# Swapping Residues on a Minibinder Against a Bacterial GNAT Acetyltransferase

The target is an acetyltransferase (GNAT) family protein from bacteria: MALIEAGTPVGILAHAEGRTVGWCSVAPRETYRKLSRQQDDTEAGIWSIVCFYVPKASRGSGLASALLDAAIDHAFANGARTIEAYPVDKASPSYRFMGFRNMFVARGFHEIGMAGSRRHVMRLER

The starting minibinder, which is the first working design: QPFKLKGLNKKDPAGRALLDAIQEFLPVALLDIDNPEDRKEYKKLLKELKKRRKDVKEFAKQFPKEIRTTIKEYTKELFGFLEQQLQDAEDAQ

Modelled complex:
Amino acid sequence: MALIEAGTPVGILAHAEGRTVGWCSVAPRETYRKLSRQQDDTEAGIWSIVCFYVPKASRGSGLASALLDAAIDHAFANGARTIEAYPVDKASPSYRFMGFRNMFVARGFHEIGMAGSRRHVMRLER
Amino acid sequence: QPFKLKGLNKKDPAGRALLDAIQEFLPVALLDIDNPEDRKEYKKLLKELKKRRKDVKEFAKQFPKEIRTTIKEYTKELFGFLEQQLQDAEDAQ
């Protein structure tokens, strides 16, 4: 059972012109039931970025990058020591909602392995 | 100018709704579509999800009013993406 702290994020919403236009999910890794079943609870302070929603009308506008930057800042501001993400190569036809590897490399993430055949497991540490 | 960004937590109804929506898709979205055993489970879970989401408008009503439109758009787009991902993998087989 996880303790819920005030201000701990579970996602980032983006607004433009008074409307919600996108989001991404960012939270402690144990928040995501599928991820928390990996059995390795010895690494404290790991937060996951798992999904982006960037609607078709907002693509090419910088929204995904803005969401990623906000998610990184929020995670570290709230106690993350490590941020983990699972992006794909830009050419991949699959899992594109996880983000693209190059976006994460540009922000200093390093690859530690693969999740399946297409997703890179990437981490950024303080 | 371009975007105002807001962090959400579990006490925020919009945050709870976002987390719940993501948790519903993650079991499908995290499977390895290129692994034949995972692909079988993917098909099964996607079919079950399609049944639960037959009426996206009805599904969206259980969420706070201010995010209902966004939830409907997200659900349709992610659902379409998961279906296309499966089709692409089967075509490459």

All the structures and binding effects described here come from a structure prediction model, and none was measured in a laboratory.

## Trial 1: D32Y/E77P

The predicted verdict on D32Y/E77P was reduced binding, so the working design stayed as it was. D32 sits in the loop after the binder's helix 1, where it hydrogen-bonded to the target's S117. Y32 lost that bond and only brushed the target's Y95. E77, on helix 4, had formed a salt bridge with the target's R59; P77 rested against Y53 instead. Nearby, the binder's L30 also lost its backbone hydrogen bond to the target's R119. A likely reason is that two polar partners, S117 and R59, were left unanswered, though the pair of swaps cannot be separated.

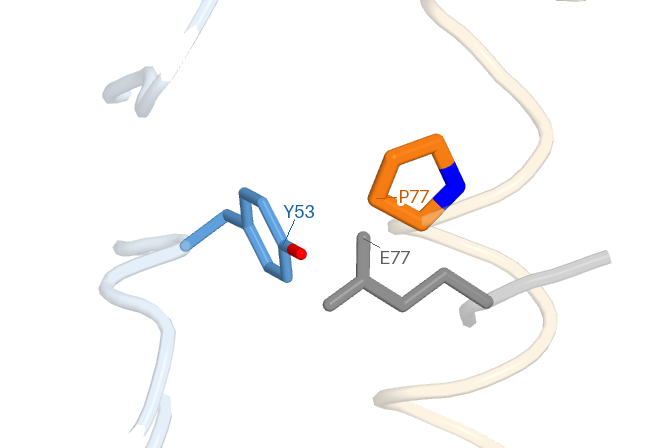
Close-up of E77P near the target's Y53, with the old side chain in gray, the new one in orange, the target's residues in blue, and the old binder laid onto the new pose. Each close-up shows one of several predicted models, with close polar atoms joined by dashes; only those that persist from model to model count as bonds in the text.

## Trial 2: D32T/E73M

The predicted outcome of D32T/E73M was a large loss of binding to the target, and neither swap was kept. At loop position 32, threonine held no lasting contact with the target, whereas D32 had hydrogen-bonded to S117. On helix 4, E73 had only grazed the target's Y53, and M73 lay more fully against it. The damage spread along the loop: the binder's I33 lost its backbone hydrogen bond to Y95, and D34 lost its hydrogen bond to S117. The small gain at position 73 evidently did not make up for this. The loss of the loop's polar contacts probably mattered most, but the trial does not isolate D32T.

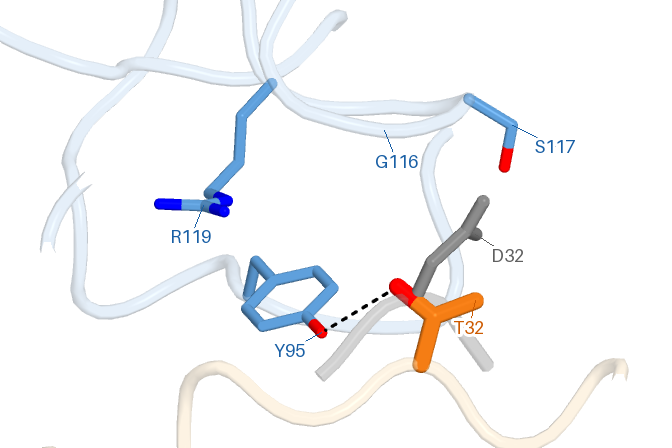
Close-up of D32T beside the target's Y95, G116, S117 and R119.

## Trial 3: L8I/L26K

The binder was altered by L8I/L26K, and its predicted grip on the target was greatly loosened. The working design was unchanged. L8, on strand 1, paired through its backbone with the target's V10 and G11 while its side chain lay against L13. L26, on helix 1, rested against the target's Y32. With both swaps in place the model gave no pose it could trust, so the new contacts cannot be read. Isoleucine is as oily as leucine, but lysine puts a positive charge where an oily side chain had met an aromatic ring. That makes L26K the more suspect swap, though only by inference.

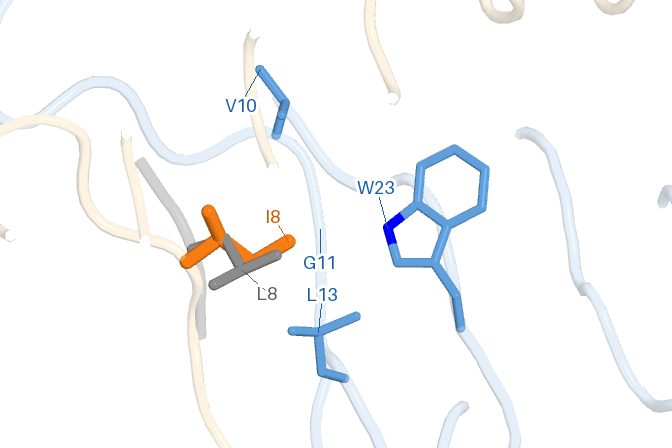
Close-up of L8I among the target's V10, G11, L13 and W23.

## Trial 4: K10L/A29M

Carrying K10L/A29M, the modelled complex with the target appeared more stable than the working design, and both swaps were carried forward. Position 10 lies in the loop between strand 1 and helix 1. There K10 had touched only the target's V10, while L10 reached L3, I4, T8 and V10 and added backbone pairing with T8. Near the end of helix 1, A29 had met only F97; the longer M29 also met C51 and M98. Both swaps placed a larger oily surface against largely oily neighbours, which probably explains the gain. How much each contributed is unknown.

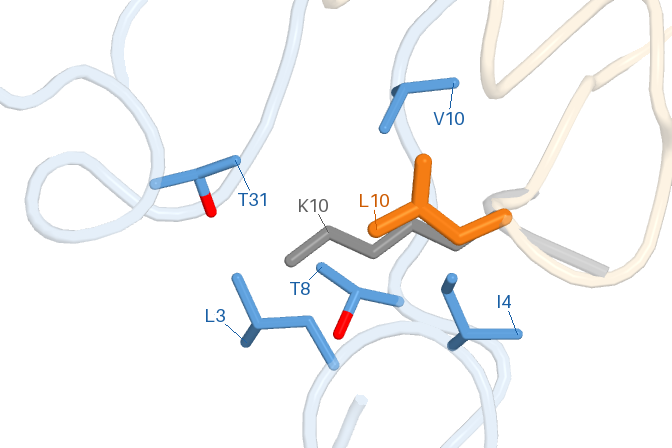
Close-up of K10L with the target's L3, I4, T8, V10 and T31.

## Trial 5: K6E/Q85M

For mutant K6E/Q85M, target binding was predicted to be enhanced, and the working design took on both swaps. On strand 1, position 6 kept its backbone pairing with the target's L13, and E6 added a hydrogen bond to H15. On helix 4, Q85 had touched S94 and used its side chain to hydrogen-bond to the backbone of Y95. M85 gave up that bond but lay against S94, Y95 and F97. The likely gain at position 85 was oily contact with two aromatic rings, in exchange for one polar bond. The trial does not show which swap helped more.

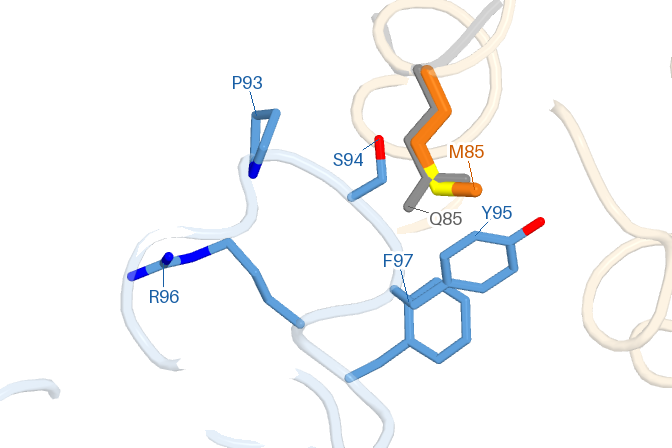
Close-up of Q85M with the target's P93, S94, Y95, R96 and F97.

## Trial 6: M29D/E73I

Under M29D/E73I, the interface with the target was predicted to become weaker, so M29 and E73 stayed. M29 had rested on the target's C51, F97 and M98. D29 left all three and turned to K34 and R119, forming a salt bridge and a backbone hydrogen bond with R119. The neighbouring L30 lost its own backbone bond to R119. At position 73 on helix 4, isoleucine grazed Y53 just as glutamate had. The new charge pairing apparently did not repay the lost oily contacts, although E73I was also present.

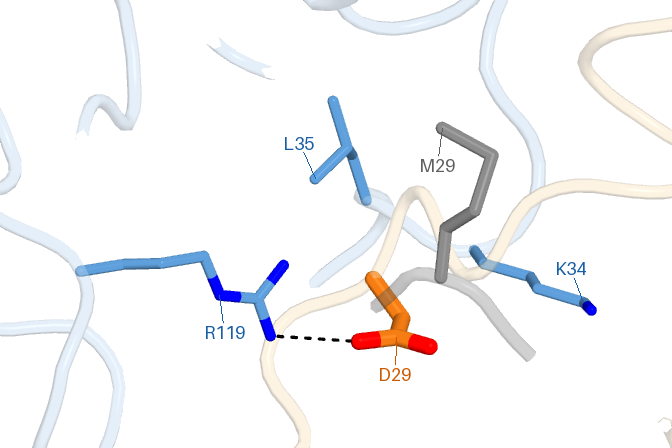
Close-up of M29D near the target's K34, L35 and R119, with the old binder laid onto the new pose.

## Trial 7: N9D/L31I

The predicted verdict on N9D/L31I was essentially unchanged binding, and the working design was not updated. N9, at the end of strand 1, rested against the target's G7, and so did D9. L31, in the loop after helix 1, hydrogen-bonded through its backbone to Y95, and I31 did the same. Both swaps were close in size to the originals and left the local contacts intact, which fits the result. Small new contacts from Y74 to the target's C51 and from E77 to Y53 brought no visible benefit.

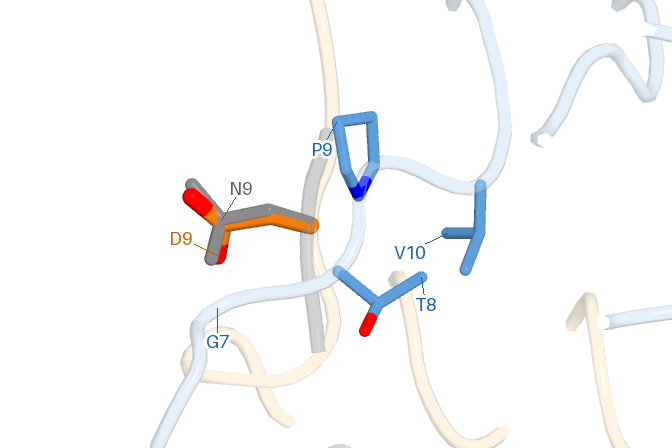
Close-up of N9D with the target's G7, T8, P9 and V10.

## Trial 8: D34N/L82S

The predicted outcome of D34N/L82S was a large loss of binding to the target, and both swaps were dropped. D34, in the loop after helix 1, had hydrogen-bonded to S117, rested against it, and formed a salt bridge with the target's R118. N34 kept only the hydrogen bond. On helix 4, L82 had lain against F97, while S82 had no lasting contact. Asparagine is neutral and cannot form a salt bridge with arginine, and serine is too small and polar to replace leucine's oily contact. Either loss, or both together, could lie behind the result.

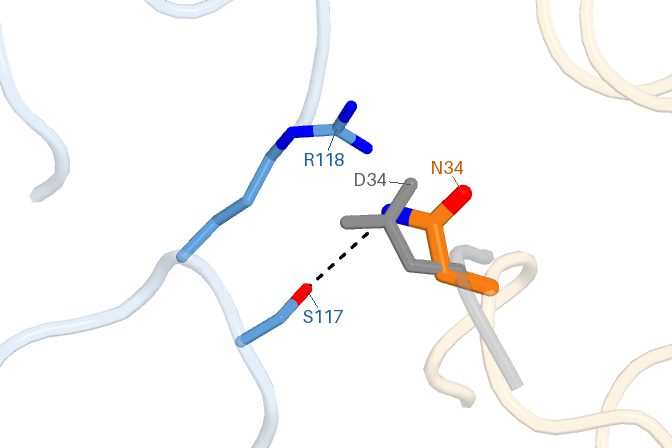
Close-up of D34N beside the target's S117 and R118.

## Trial 9: K4A/D32Y

The binder was altered by K4A/D32Y, and its predicted grip on the target was greatly loosened, so the working design stood. K4, on strand 1, paired through its backbone with the target's H15, and A4 kept that pairing. D32 had touched G116 and hydrogen-bonded to S117; Y32 gave up both and lay against S94. L30 again lost its backbone bond to R119, even though D34 gained a salt bridge with that arginine. Since the contact listed for K4 survived, the lost loop contacts are the likelier cause, but K4A is not cleared.

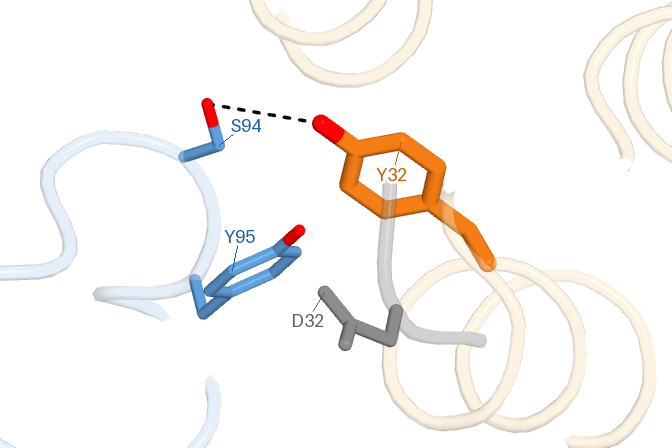
Close-up of D32Y near the target's S94 and Y95, with the old binder laid onto the new pose.

## Trial 10: F3I/T70F

Carrying F3I/T70F, the modelled complex with the target appeared more stable than the working design, and both swaps were carried forward. F3, in the loop before strand 1, had rested against the target's A16, V21, S61 and L63, whereas I3 only grazed its neighbours. On helix 4, T70 had touched T20, W23 and Y53; F70 kept these and added V21 and G22. Phenylalanine's larger, aromatic surface suits a patch containing W23 and Y53, which may explain the gain. F3I appears to have cost some contact, but its separate effect was not tested.

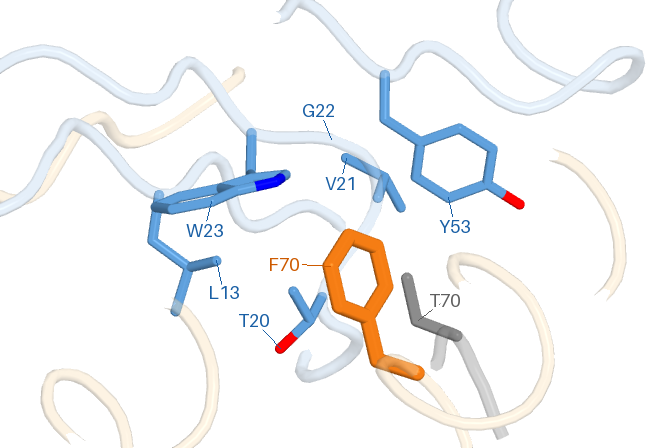
Close-up of T70F among the target's L13, T20, V21, G22, W23 and Y53.

## Trial 11: D20L/Y74F

For mutant D20L/Y74F, target binding was predicted to be diminished, and neither swap was kept. D20, on helix 1, had no lasting contact with the target, and neither did L20. On helix 4, F74 touched the same target residues as Y74 had: W23, C51 and Y53. The one recorded loss was elsewhere, where the binder's M29 no longer reached C51. These contacts do not really explain the result.

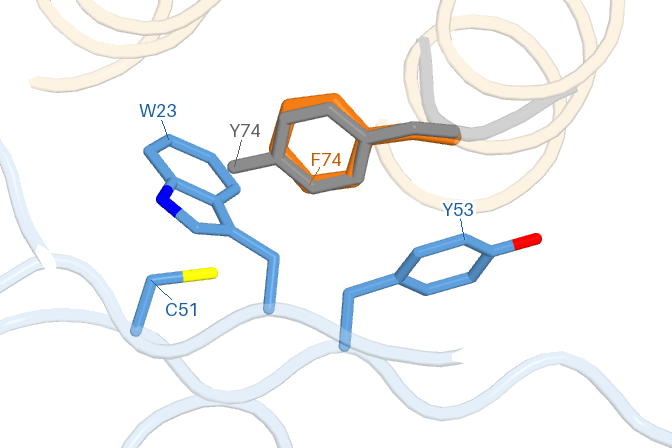
Close-up of Y74F with the target's W23, C51 and Y53.

## Trial 12: Y74F/F81E

Under Y74F/F81E, the interface with the target was predicted to become neither stronger nor weaker, and the working design stayed. F74 again kept the contacts with W23, C51 and Y53, so the tyrosine's hydroxyl seems dispensable. Further along helix 4, F81 had lain against the target's Y95, R96 and F97, and E81 kept only F97. That this cost so little suggests the surrounding oily residues carry the area. The result also shifts suspicion in Trial 11 towards D20L, unless F81E hid a cost of Y74F here.

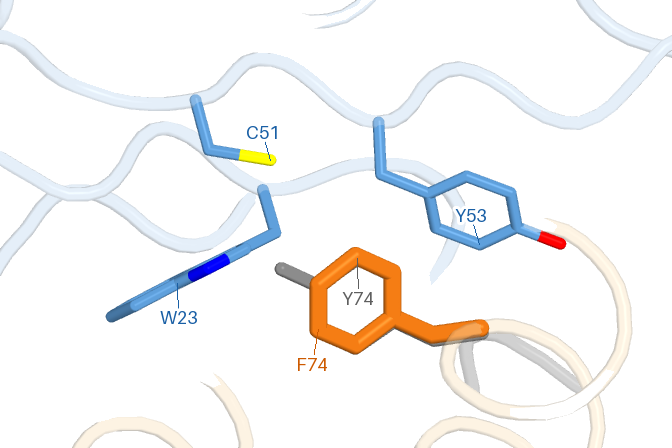
Close-up of Y74F, here paired with F81E, with the target's W23, C51 and Y53.

## Trial 13: G15I/L19F

The predicted verdict on G15I/L19F was greatly reduced binding, and the working design was unchanged. Both positions lie on helix 1. G15 had only brushed the target's V10, while I15 lay against L13. L19 had touched V10, T31 and Y32; F19 kept V10, lost the other two and met I4. The disturbance reached strand 1, where L8 lost its backbone pairing with the target's V10. The added bulk, especially in place of glycine, may have pushed the helix and strand out of their earlier fit.

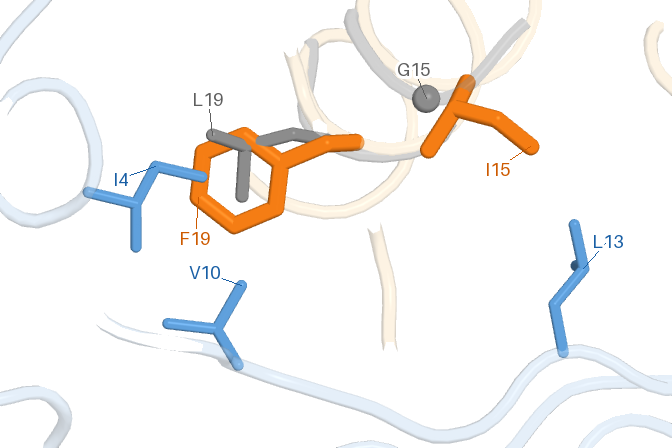
Close-up of L19F and G15I near the target's I4, V10 and L13, with the old binder laid onto the new pose.

## Trial 14: K4R/L8V

The predicted outcome of K4R/L8V was no real change in binding to the target, so neither swap was adopted. R4 kept the backbone pairing with H15. V8 kept the backbone pairing with V10 and G11 and the contact with L13, and also touched G11. Each swap preserved the character of the side chain, positive at 4 and oily at 8, which fits the result. It also makes L26K look the likelier culprit in Trial 3, though valine is not isoleucine.

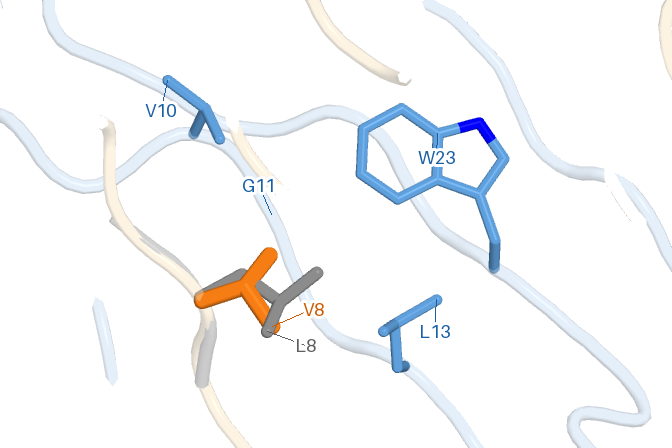
Close-up of L8V with the target's V10, G11, L13 and W23.

## Trial 15: L10Y/D32V

The binder was altered by L10Y/D32V, and its predicted grip on the target was greatly loosened. Neither swap was kept. Y10 still touched I4 and V10 and kept its backbone pairing with T8. It gained contacts with E5 and A6 but lost L3. V32 lost both G116 and the hydrogen bond to S117, and only skimmed R118. Valine's side chain cannot hydrogen-bond, so D32V probably did much of the harm, with any cost of L10Y hidden beneath it.

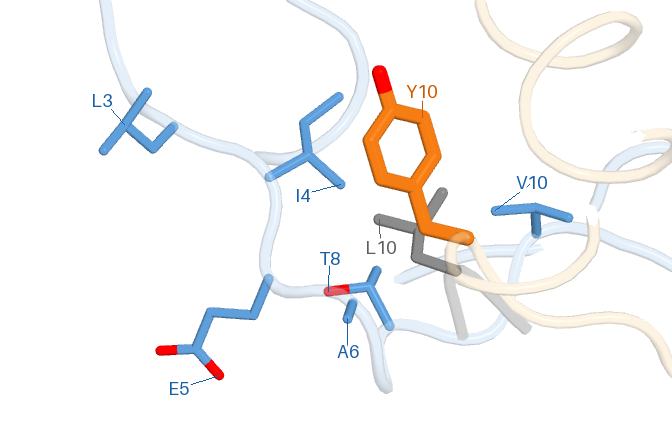
Close-up of L10Y among the target's L3, I4, E5, A6, T8 and V10.

## Trial 16: L19M/D34T

Carrying L19M/D34T, the modelled complex with the target appeared far less stable than the working design, which was retained. M19 touched V10, T31 and Y32, exactly as L19 had. T34 kept the hydrogen bond to S117 but lost the salt bridge with R118, and on helix 4 L82 lost its contact with F97. Threonine carries no charge to pair with arginine, so D34T is the likelier cause, as D34N was in Trial 8.

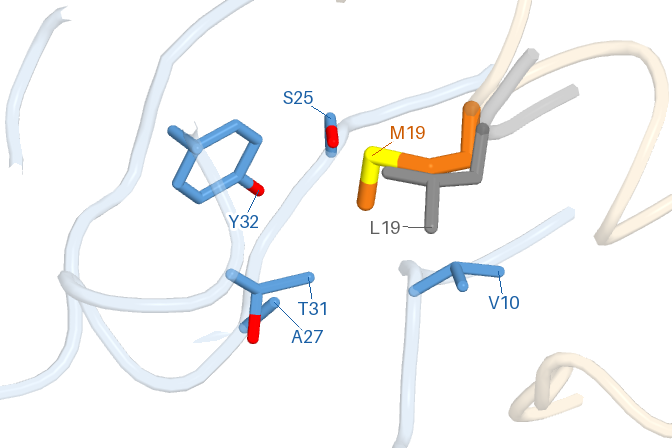
Close-up of L19M with the target's V10, S25, A27, T31 and Y32.

## Trial 17: L19F/D32P

For mutant L19F/D32P, target binding was predicted to be greatly diminished, and both swaps were set aside. This time F19 kept the contacts with V10, T31 and Y32. P32 had no lasting contact, losing G116 and the hydrogen bond to S117. Around the first loop, L10 lost L3, K11 lost G7 and R16 lost I4. Proline's side chain cannot hydrogen-bond, so the loss at position 32 is a probable cause, though L19F may have contributed.

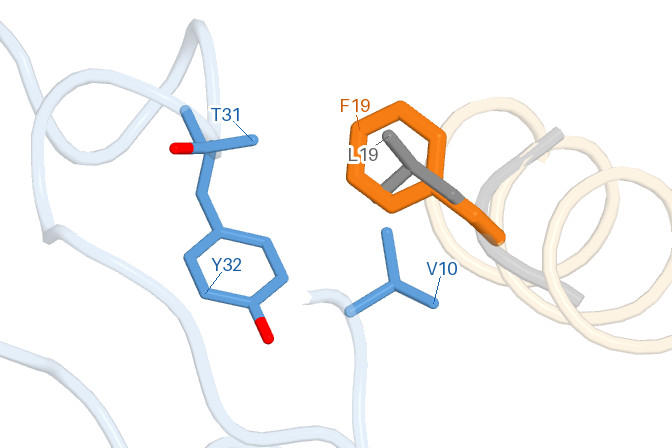
Close-up of L19F with the target's V10, T31 and Y32.

## The Final Design

The best design was the one reached in Trial 10, carrying F3I, K6E, K10L, A29M, T70F and Q85M. Its binding was predicted to be far better than the starting design's, with an interface modelled confidently.

The final binder: QPIKLEGLNLKDPAGRALLDAIQEFLPVMLLDIDNPEDRKEYKKLLKELKKRRKDVKEFAKQFPKEIRTFIKEYTKELFGFLEQMLQDAEDAQ

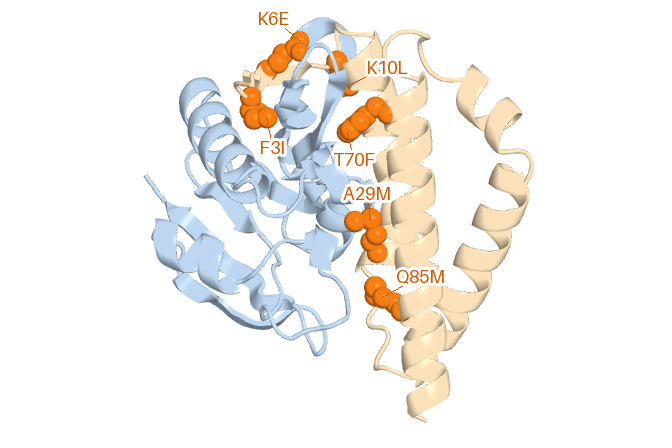
The whole final complex, with the target in pale blue, the binder in pale orange, and the side chains that differ from the start as orange spheres.

## What This Target Asks of a Binder

The predictions favor a binder that pairs its first strand with the target, covers the target's oily and aromatic patches from two helices, and keeps acids in the loop after helix 1.

On strand 1, backbone pairing with V10, G11, L13 and H15 does much of the work, so side chains there have some freedom. K4R and L8V were tolerated together, and E6 added a bond to H15 in a trial that improved.

In the next loop, leucine at position 10 is favored over lysine, within a pair of swaps. On helix 1, position 29 favors methionine, and aspartate there came with a loss. L19 is best left alone: phenylalanine and methionine appeared only in losing pairs, though their partners may be to blame. An oily residue at 26 also looks safer than lysine.

The clearest warning concerns the acids. Every replacement of D32 (tyrosine, threonine, valine or proline) lost the hydrogen bond to S117 and came with weaker predicted binding. Both replacements of D34 lost the salt bridge with R118 and fared much worse. Each had a partner swap, so the evidence is consistent rather than isolated.

On helix 4, the predictions favor phenylalanine at 70, near W23 and Y53, and methionine at 85, near Y95 and F97. An aromatic ring at 74 suffices without its hydroxyl, and position 81 seems forgiving. L82 and E77 are worth keeping, since swaps there accompanied losses.

What to avoid, then, is removing the loop acids, placing charge where oily side chains meet the target, and adding bulk at G15.